Biochemist: The target is a DUF5666 domain-containing protein from Vulcanimicrobiota bacterium.

Target sequence: MKRSFFLLSAMLALAPSALWAHPSHTLSFSGRLVGIHYQQPSIDVRVGAKTLEVRVTPNTSIQRSGVFATLASLRLGDRVEVLAARSGKMLVAQSISAH

Starting nanobody sequence: QVQLVESGGGLVQAGGSLRLSCAASGYIDSINFMGWYRQAPGKERELVAGIFMSFGSTYYADSVKGRFTISRDNAKNTVYLQMNSLKPEDTAVYYCAAFLDVLRSGSYWGQGTQVTVSS

Computed backbone of the complex, before any changes:
């Protein structure tokens, strides 16, 4: 029983690095900011006929009009450029640029 | 359908500079983001710097901020990585990558160019 706790802890410590910057799971897209969810946190981006939810983390780079910014600086209707990593069905933002 | 050709790698002393180039050809109008990744022996490939094609927004990894600058020449469909104040830790194979819009799906990679920084 105690050995299983140590294994779980080791696996959790490795998982965050596997989510960031892995090239085979990286996506880029542009669209309109149609939702901001501060408690997740996450954003919803409309790309063509689809809406994609993208999670935001402390490591996510956020800019607005070329200036370093935070999630609170984004506004619905902004045109956004997103670089994200896919983990399963979840998208996790590496970079968000709003205009 | 997109071809990426890298150049500009080589051997340089610590503190020196190199400029990498990546020329894109083919169906380039659908590219949303171009960037430079690097891979050191025994390590995962990591994003170093990139530029979004629509508004020209840039991204830099923390380890290269203030030392590396990405730029593009739209007339030549080329992105450049100016690498200044190089450190031995920057030694890696550098890959140019291009990502299409998610609706079109696709990523394209160059063959890589070696950058070696001697102490």
């Amino acid at each position: 029983m105690k050995r299983s706790f140590f294994l779980l802890s080791a696996m959790l410590a490795l998982a965050p690095s596997a989510l960031w910057a892995h090239p085979s799971h990286t996506l880029s897209f542009s669209g309109r900011l149609v939702g901001i969810h501060y408690q997740q946190p996450s954003i919803d981006v409309r790309v063509g006929a689809k809406t994609l939810e993208v999670r935001v983390t402390p490591n996510t780079s956020i800019q607005r009009s070329g200036v370093f910014a935070t999630l609170a600086s984004l506004r619905l209707g902004d045109r956004v450029e997103v670089l994200a990593a896919r983990s399963g069905k979840m998208l996790v933002a590496q970079s968000i640029s709003a205009h | 359908q997109v071809q990426l050709v890298e150049s500009g790698g080589g051997l340089v002393q610590a503190g020196g500079s190199l400029r990498l180039s990546c020329a894109a050809s083919g169906y380039i109008d659908s590219i949303n983001f171009m960037g430079w990744y690097r891979q050191a022996p025994g390590k995962e490939r990591e994003l170093v710097a990139g530029i979004f094609m629509s508004f020209g927004s840039t991204y830099y990894a923390d380890s290269v901020k203030g030392r590396f600058t990405i730029s593009r020449d739209n007339a030549k469909n080329t992105v450049y990585l100016q690498m200044n104040s190089l450190k031995p830790e920057d030694t890696a194979v550098y890959y140019c990558a291009a990502f299409l819009d998610v609706l079109r799906s696709g990523s394209y990679w160059g063959q890589g160019t070696q950058v070696t920084v001697s102490s």

Structural biologist: All structures and binding effects here are computed predictions rather than measurements.

Biochemist: Does changing the nanobody's phenylalanine 55 to lysine and serine 57 to histidine undermine what it already does well?

Structural biologist: Yes, predicted binding is far worse. In CDR2, Phe55 rests against target Arg79, Glu81 and His99, while Ser57 hydrogen-bonds to target Glu81, Ser97 and His99. The variant has no reliable placement, so the starting design remains the incumbent.

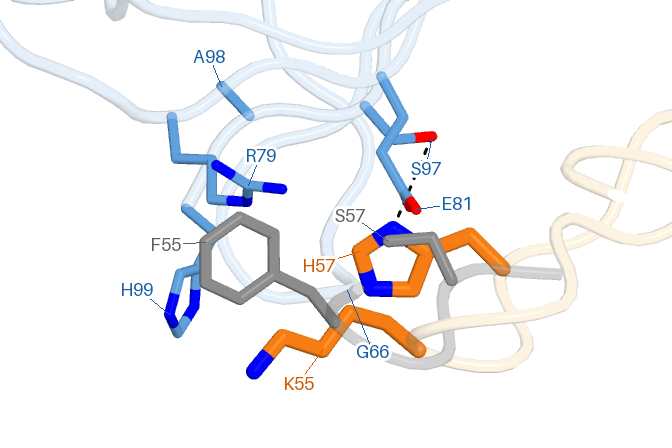
Phenylalanine 55 to lysine and serine 57 to histidine, with old side chains gray, new ones orange, and target residues, including Glu81 and His99, blue. Dashes in these pictures mark polar contacts in a single prediction; a bond that most other predictions lack is treated as absent in the text.

Biochemist: Briefly, what about phenylalanine 33 to valine, methionine 53 to alanine and serine 57 to arginine?

Structural biologist: They greatly impair predicted binding. Binder Phe33 normally meets target Leu83, while binder Met53 only grazes target Glu81. Arginine may crowd serine's polar site, but no dependable structure emerges to show it.

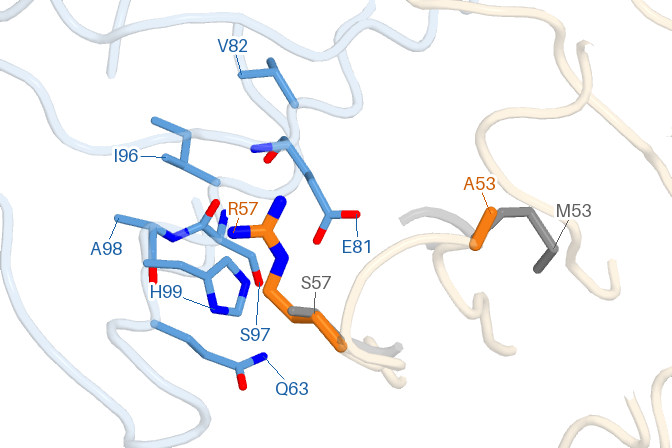
Serine 57 to arginine and methionine 53 to alanine, overlaid on the incumbent's pose near target Glu81 and Ser97.

Biochemist: Which way does binding move with phenylalanine 33 to leucine and leucine 103 to methionine?

Structural biologist: Sharply downward, in the prediction. Binder residue 33 shifts from target Leu83 to Ser28, and residue 103 from target Val47 to Lys50. Both trade hydrophobic partners for polar ones, plausibly a poorer match.

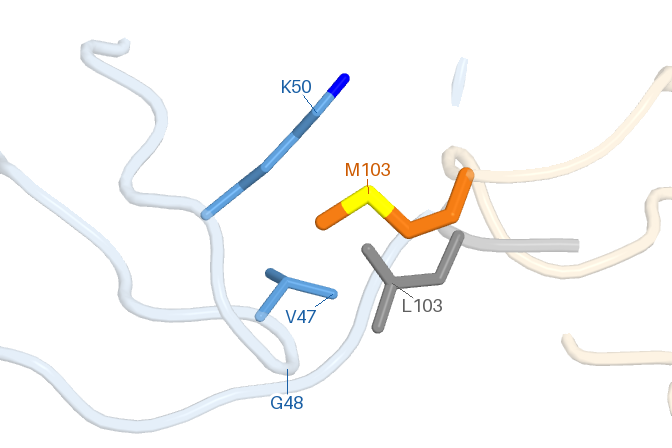
Leucine 103 to methionine, near target Val47 and Lys50.

Biochemist: Do phenylalanine 33 to glutamate and leucine 103 to isoleucine undermine the incumbent?

Structural biologist: Yes, modelled binding is far worse, with no trustworthy pose. Replacing the ring beside target Leu83 with a charge could be costly, though isoleucine might also disturb the contact with target Val47.

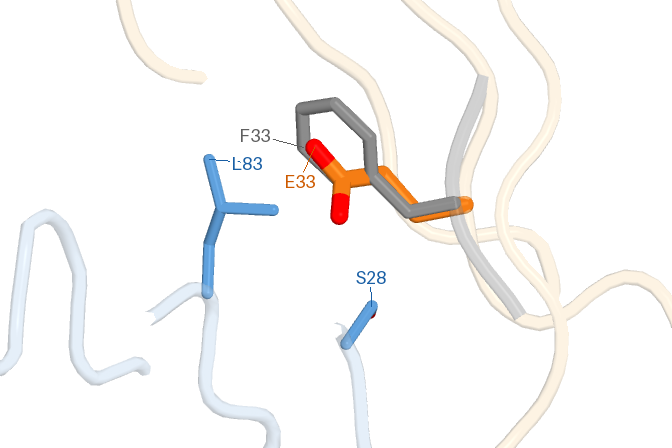
Phenylalanine 33 to glutamate, overlaid on the incumbent's pose near target Ser28 and Leu83.

Biochemist: What do phenylalanine 52 to tyrosine, phenylalanine 55 to isoleucine and serine 57 to aspartate do?

Structural biologist: They severely impair predicted binding, leaving the placement uncertain. Binder Phe52 lies across target Glu81, Val82 and Leu83, where an added hydroxyl may not fit. The aspartate could also repel that glutamate.

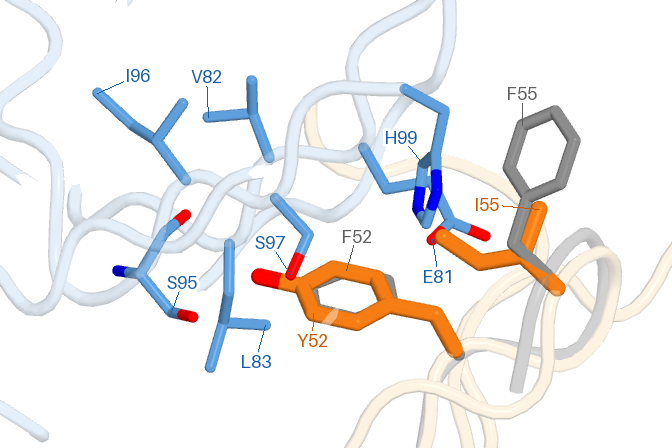
Phenylalanine 52 to tyrosine and phenylalanine 55 to isoleucine, overlaid on the incumbent's pose near target Glu81 and Leu83.

Biochemist: Which direction for serine 57 to threonine with leucine 100 to tyrosine?

Structural biologist: Upward: predicted binding improves, making this the incumbent. Thr57 gives up the hydrogen bond to target Glu81, keeps those to Ser97 and His99, and adds packing against target Gln63 and Ser97. Its extra methyl may fill space while the hydroxyl keeps bonding. Tyr100, like the leucine, only brushes target Ser28, but could still contribute.

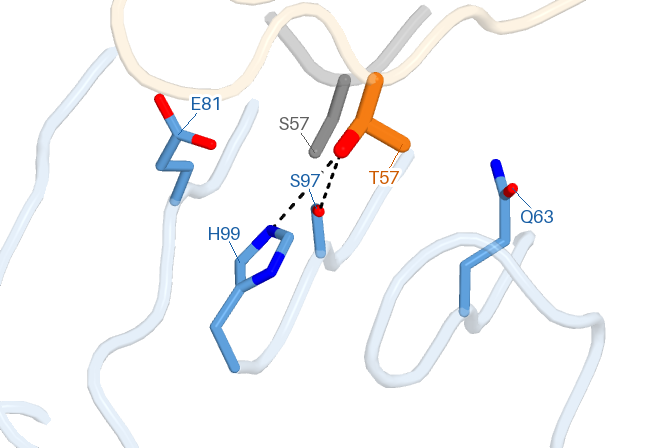
Serine 57 to threonine, among target Gln63, Glu81, Ser97 and His99.

Biochemist: Do aspartate 29 to serine, asparagine 32 to histidine and phenylalanine 99 to leucine undermine that design?

Structural biologist: Yes, predicted binding falls steeply. His32 touches target Phe29 and Ser30 but lacks asparagine's hydrogen bonds to Ser28 and Ser30. Binder residue 99 moves from target Thr26 to Ser28. Either change could matter, while binder residue 29 makes no lasting contact.

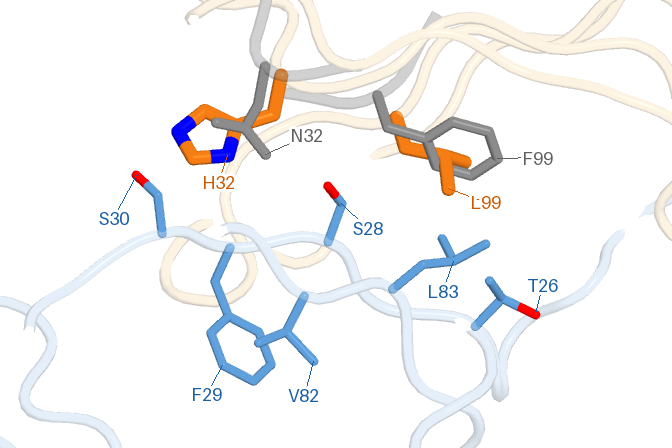
Asparagine 32 to histidine and phenylalanine 99 to leucine, near target Thr26, Ser28 and Ser30.

Biochemist: Briefly, phenylalanine 52 to leucine, phenylalanine 55 to alanine and tyrosine 59 to phenylalanine?

Structural biologist: They greatly impair modelled binding, and no convincing complex results. The incumbent's Phe52 spans target Glu81 to Leu83, Ser95 and Ser97, its Phe55 meets target His99, and its Tyr59 meets target Ser61 and Ser95. Losing two rings and a hydroxyl may strip away too much surface.

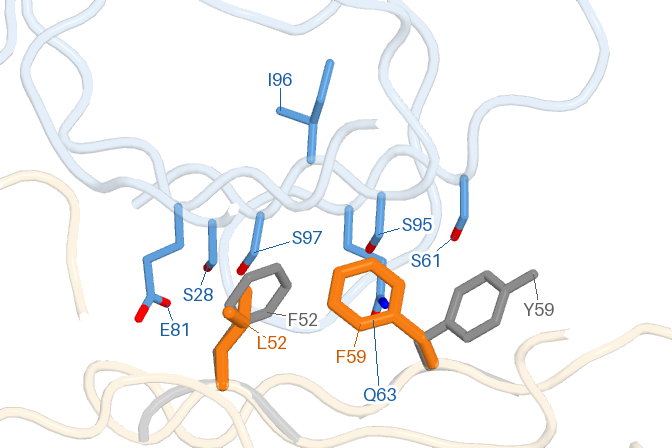
Phenylalanine 52 to leucine and tyrosine 59 to phenylalanine, overlaid on the incumbent's pose near target Ser61, Glu81 and Ser95.

Biochemist: Which way with aspartate 29 to serine, phenylalanine 99 to isoleucine and serine 107 to proline?

Structural biologist: Upward: predicted binding improves, and all three carry forward. In CDR3, Phe99 reaches only target Thr26, whereas Ile99 also meets Leu27, Ser28 and Leu83. Pro107 settles against target Pro23, Ser24 and Thr26, where serine has no stable contact. These compact nonpolar shapes seem to suit the strand and adjoining loop, though neither is tested alone. Binder Ser29 stays off the interface.

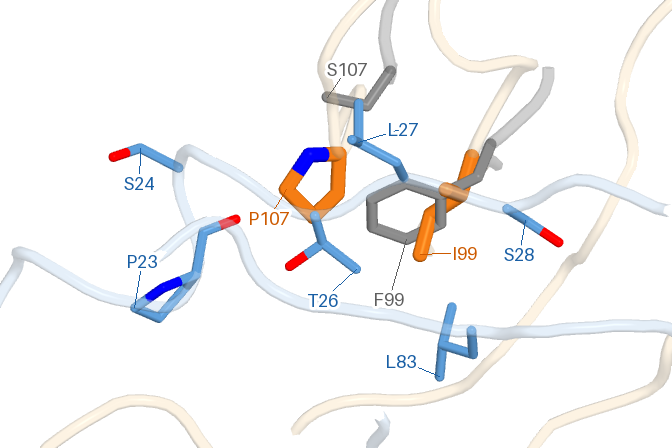
Phenylalanine 99 to isoleucine and serine 107 to proline, near target Pro23, Thr26 and Leu83.

Biochemist: Do phenylalanine 33 to glutamate and tyrosine 100 to glycine undermine the new incumbent?

Structural biologist: Yes, expected binding is far worse, with no credible pose. Glutamate again replaces the ring against target Leu83. Binder Tyr100 now shares a backbone hydrogen bond with target Ser28, which flexible glycine might destabilize.

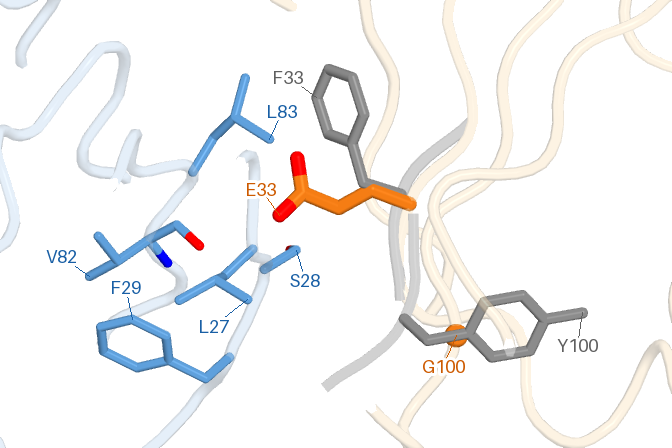
Phenylalanine 33 to glutamate and tyrosine 100 to glycine, overlaid on the incumbent's pose near target Ser28 and Leu83.

Biochemist: How about phenylalanine 52 to lysine with aspartate 101 to tyrosine?

Structural biologist: That badly impairs predicted binding. Lysine puts a flexible, charged chain where a flat ring covers target Val82 and Leu83, a plausible mismatch. Binder Asp101 only skims target Leu27 and Ser28, but without a reliable pose tyrosine's effect is unclear.

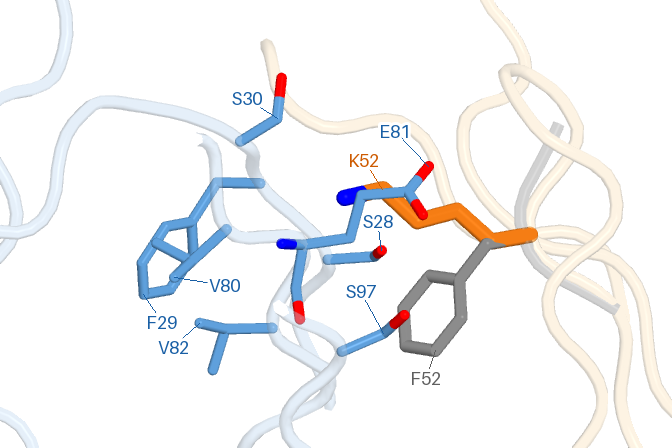
Phenylalanine 52 to lysine, overlaid on the incumbent's pose near target Glu81, Val82 and Ser97.

Biochemist: Which direction for phenylalanine 55 to asparagine and serine 105 to threonine?

Structural biologist: Far downward for modelled binding. Asn55 hydrogen-bonds to target Ser97 and His99 but loses the contacts with Arg79 and Glu81. Binder Thr57 loses its own bond to target His99, suggesting competition for that partner. Binder residue 105 goes from marginal contact to nothing steady.

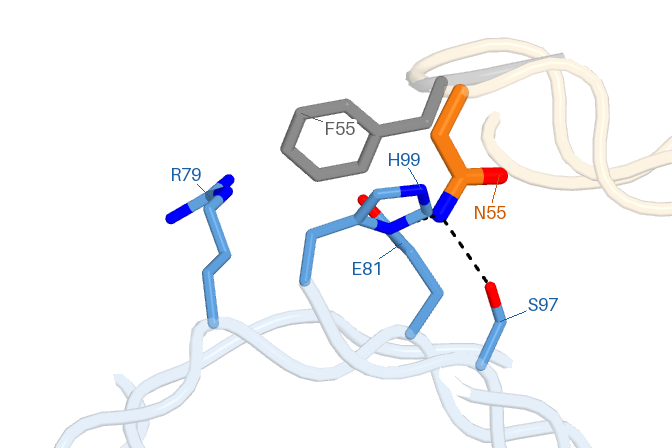
Phenylalanine 55 to asparagine, near target Arg79, Glu81, Ser97 and His99.

Biochemist: Do aspartate 101 to glycine and proline 107 to arginine undermine the incumbent?

Structural biologist: Yes, predicted binding is much worse. Arg107 gains a hydrogen bond to target Thr26 but leaves Ser24, and binder Gly106 loses its backbone bond to target His25. Binder residue 101 remains peripheral. Removing proline and adding glycine may both loosen CDR3.

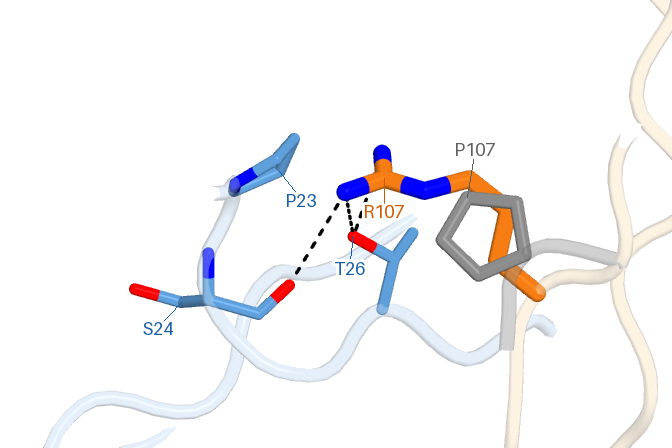
Proline 107 to arginine, near target Pro23, Ser24 and Thr26.

Biochemist: Briefly, phenylalanine 55 to glutamate and proline 107 to glutamate?

Structural biologist: They strongly impair computed binding, although Glu55 forms a salt bridge with target Arg79. Glu107 replaces proline's packing with a hydrogen bond to the backbone of target Thr26, and binder Thr57 loses its bond to target Ser97. The new polar contacts apparently cannot compensate.

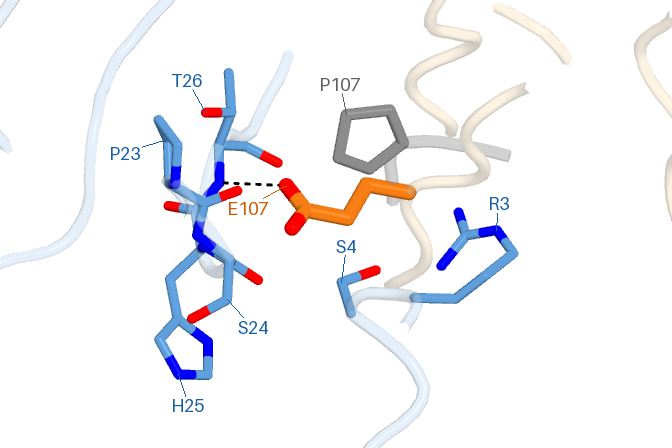
Proline 107 to glutamate, near target Pro23 through Thr26.

Biochemist: Which way with phenylalanine 55 to glycine and serine 105 to glycine?

Structural biologist: Upward: predicted binding improves, giving a new incumbent. Gly55 keeps the backbone hydrogen bond to target Glu81 but sheds the ring's packing, while Gly105, like serine, hardly reaches target Thr26 and Leu27. The contacts don't explain the gain. Glycine may permit a more comfortable backbone turn in either loop.

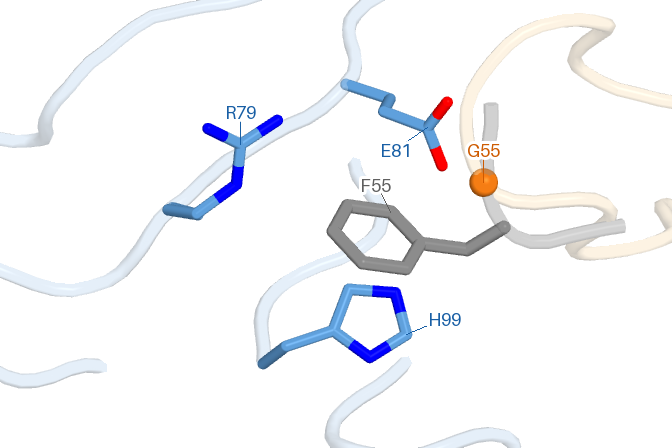
Phenylalanine 55 to glycine, near target Arg79, Glu81 and His99.

Biochemist: Do serine 54 to arginine and arginine 104 to glutamate undermine it?

Structural biologist: Yes, predicted binding drops sharply. Ser54 only grazes target Arg79 and Glu81, whereas Arg54 hydrogen-bonds to target Ser30. Binder residue 104 has no steady contact either way. However, binder Ile99 leaves target Leu83, and binder Tyr100 and Gly106 lose backbone bonds to target Ser28 and Thr26. Binder Val102 takes over the Ser28 bond, suggesting that CDR3 shifts.

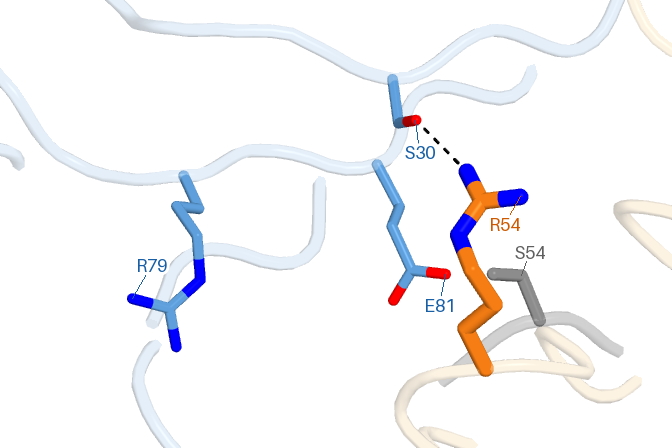
Serine 54 to arginine, near target Ser30, Arg79 and Glu81.

Biochemist: And serine 54 to arginine with leucine 103 to glycine?

Structural biologist: That impairs predicted binding. Arg54 sits near target Arg79, where like charges probably repel. Hydrogen bonds from binder Thr57 to target His99 and binder Gly106 to target Thr26 disappear. Binder residue 103 has no persistent contact before or after.

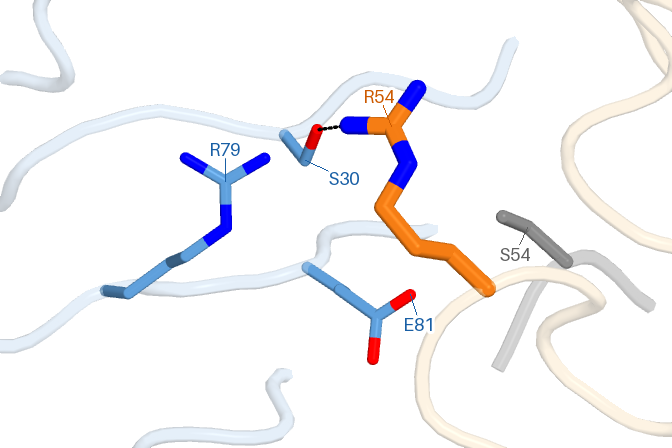
Serine 54 to arginine, with target Ser30, Arg79 and Glu81.

Biochemist: Which direction for isoleucine 28 to threonine, serine 54 to arginine and leucine 103 to glycine?

Structural biologist: Downward: predicted binding is worse than the incumbent's. Arg54 merely brushes target Ser30 and Glu81, and binder residues 28 and 103 make no steady contact. The same bonds vanish as in the previous round, along with binder Tyr100's to target Ser28, so repulsion alone seems an incomplete explanation.

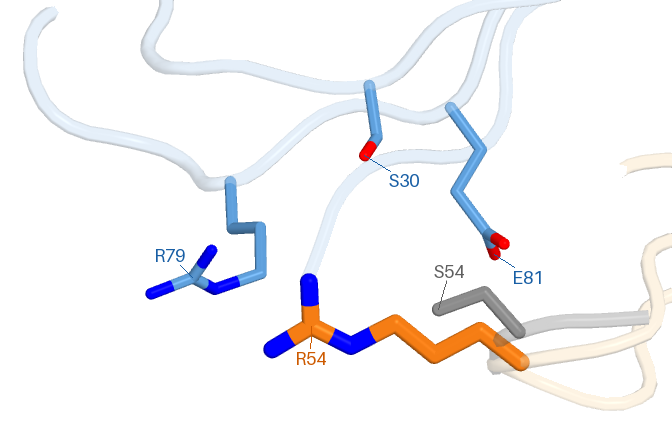
Serine 54 to arginine, shown beside target Ser30, Arg79 and Glu81.

Biochemist: Which design is best overall?

Structural biologist: The one from round fifteen, with a confidently modelled interface and far better predicted binding than the start. It carries aspartate 29 to serine, phenylalanine 55 to glycine, serine 57 to threonine, phenylalanine 99 to isoleucine, leucine 100 to tyrosine, serine 105 to glycine and serine 107 to proline.

Final sequence: QVQLVESGGGLVQAGGSLRLSCAASGYISSINFMGWYRQAPGKERELVAGIFMSGGTTYYADSVKGRFTISRDNAKNTVYLQMNSLKPEDTAVYYCAAIYDVLRGGPYWGQGTQVTVSS

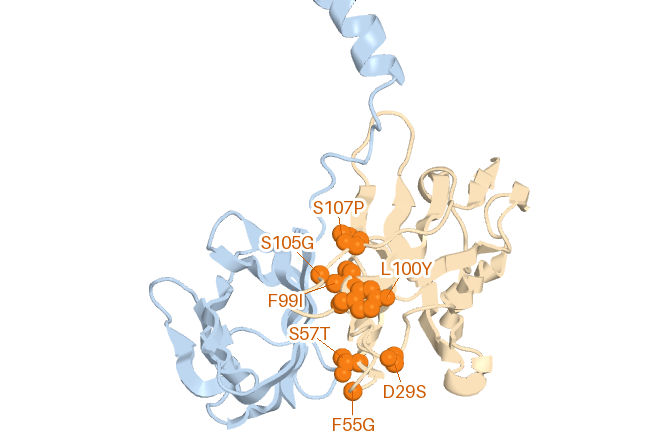
The final complex, with the target pale blue, the binder pale orange and substituted side chains as orange spheres.

Biochemist: What does this target want from a binder?

Structural biologist: The predictions favor hydrophobic cover around target Leu83, supplied by the binder's aromatic Phe33 and Phe52 and branched Ile99. Beside that, they favor a small hydroxyl side chain, binder Thr57, bonding to target Ser97 and His99. Binder position 55 can do without its ring, at least as glycine paired with Gly105.

They also favor CDR3 lying along the target strand from His25 to Phe29. Binder Tyr100 and Gly106 provide backbone hydrogen bonds, Val102 and Pro107 add compact nonpolar packing, and Asn32 from CDR1 bonds to the same strand.

Because substitutions always come in groups, individual effects remain inferences. Still, every variant placing a charge at binder position 33, 52, 54, 55, 57 or 107 is predicted to bind worse. The predictions favor keeping those positions uncharged, and preserving packing and backbone pairing over adding an isolated hydrogen bond or salt bridge.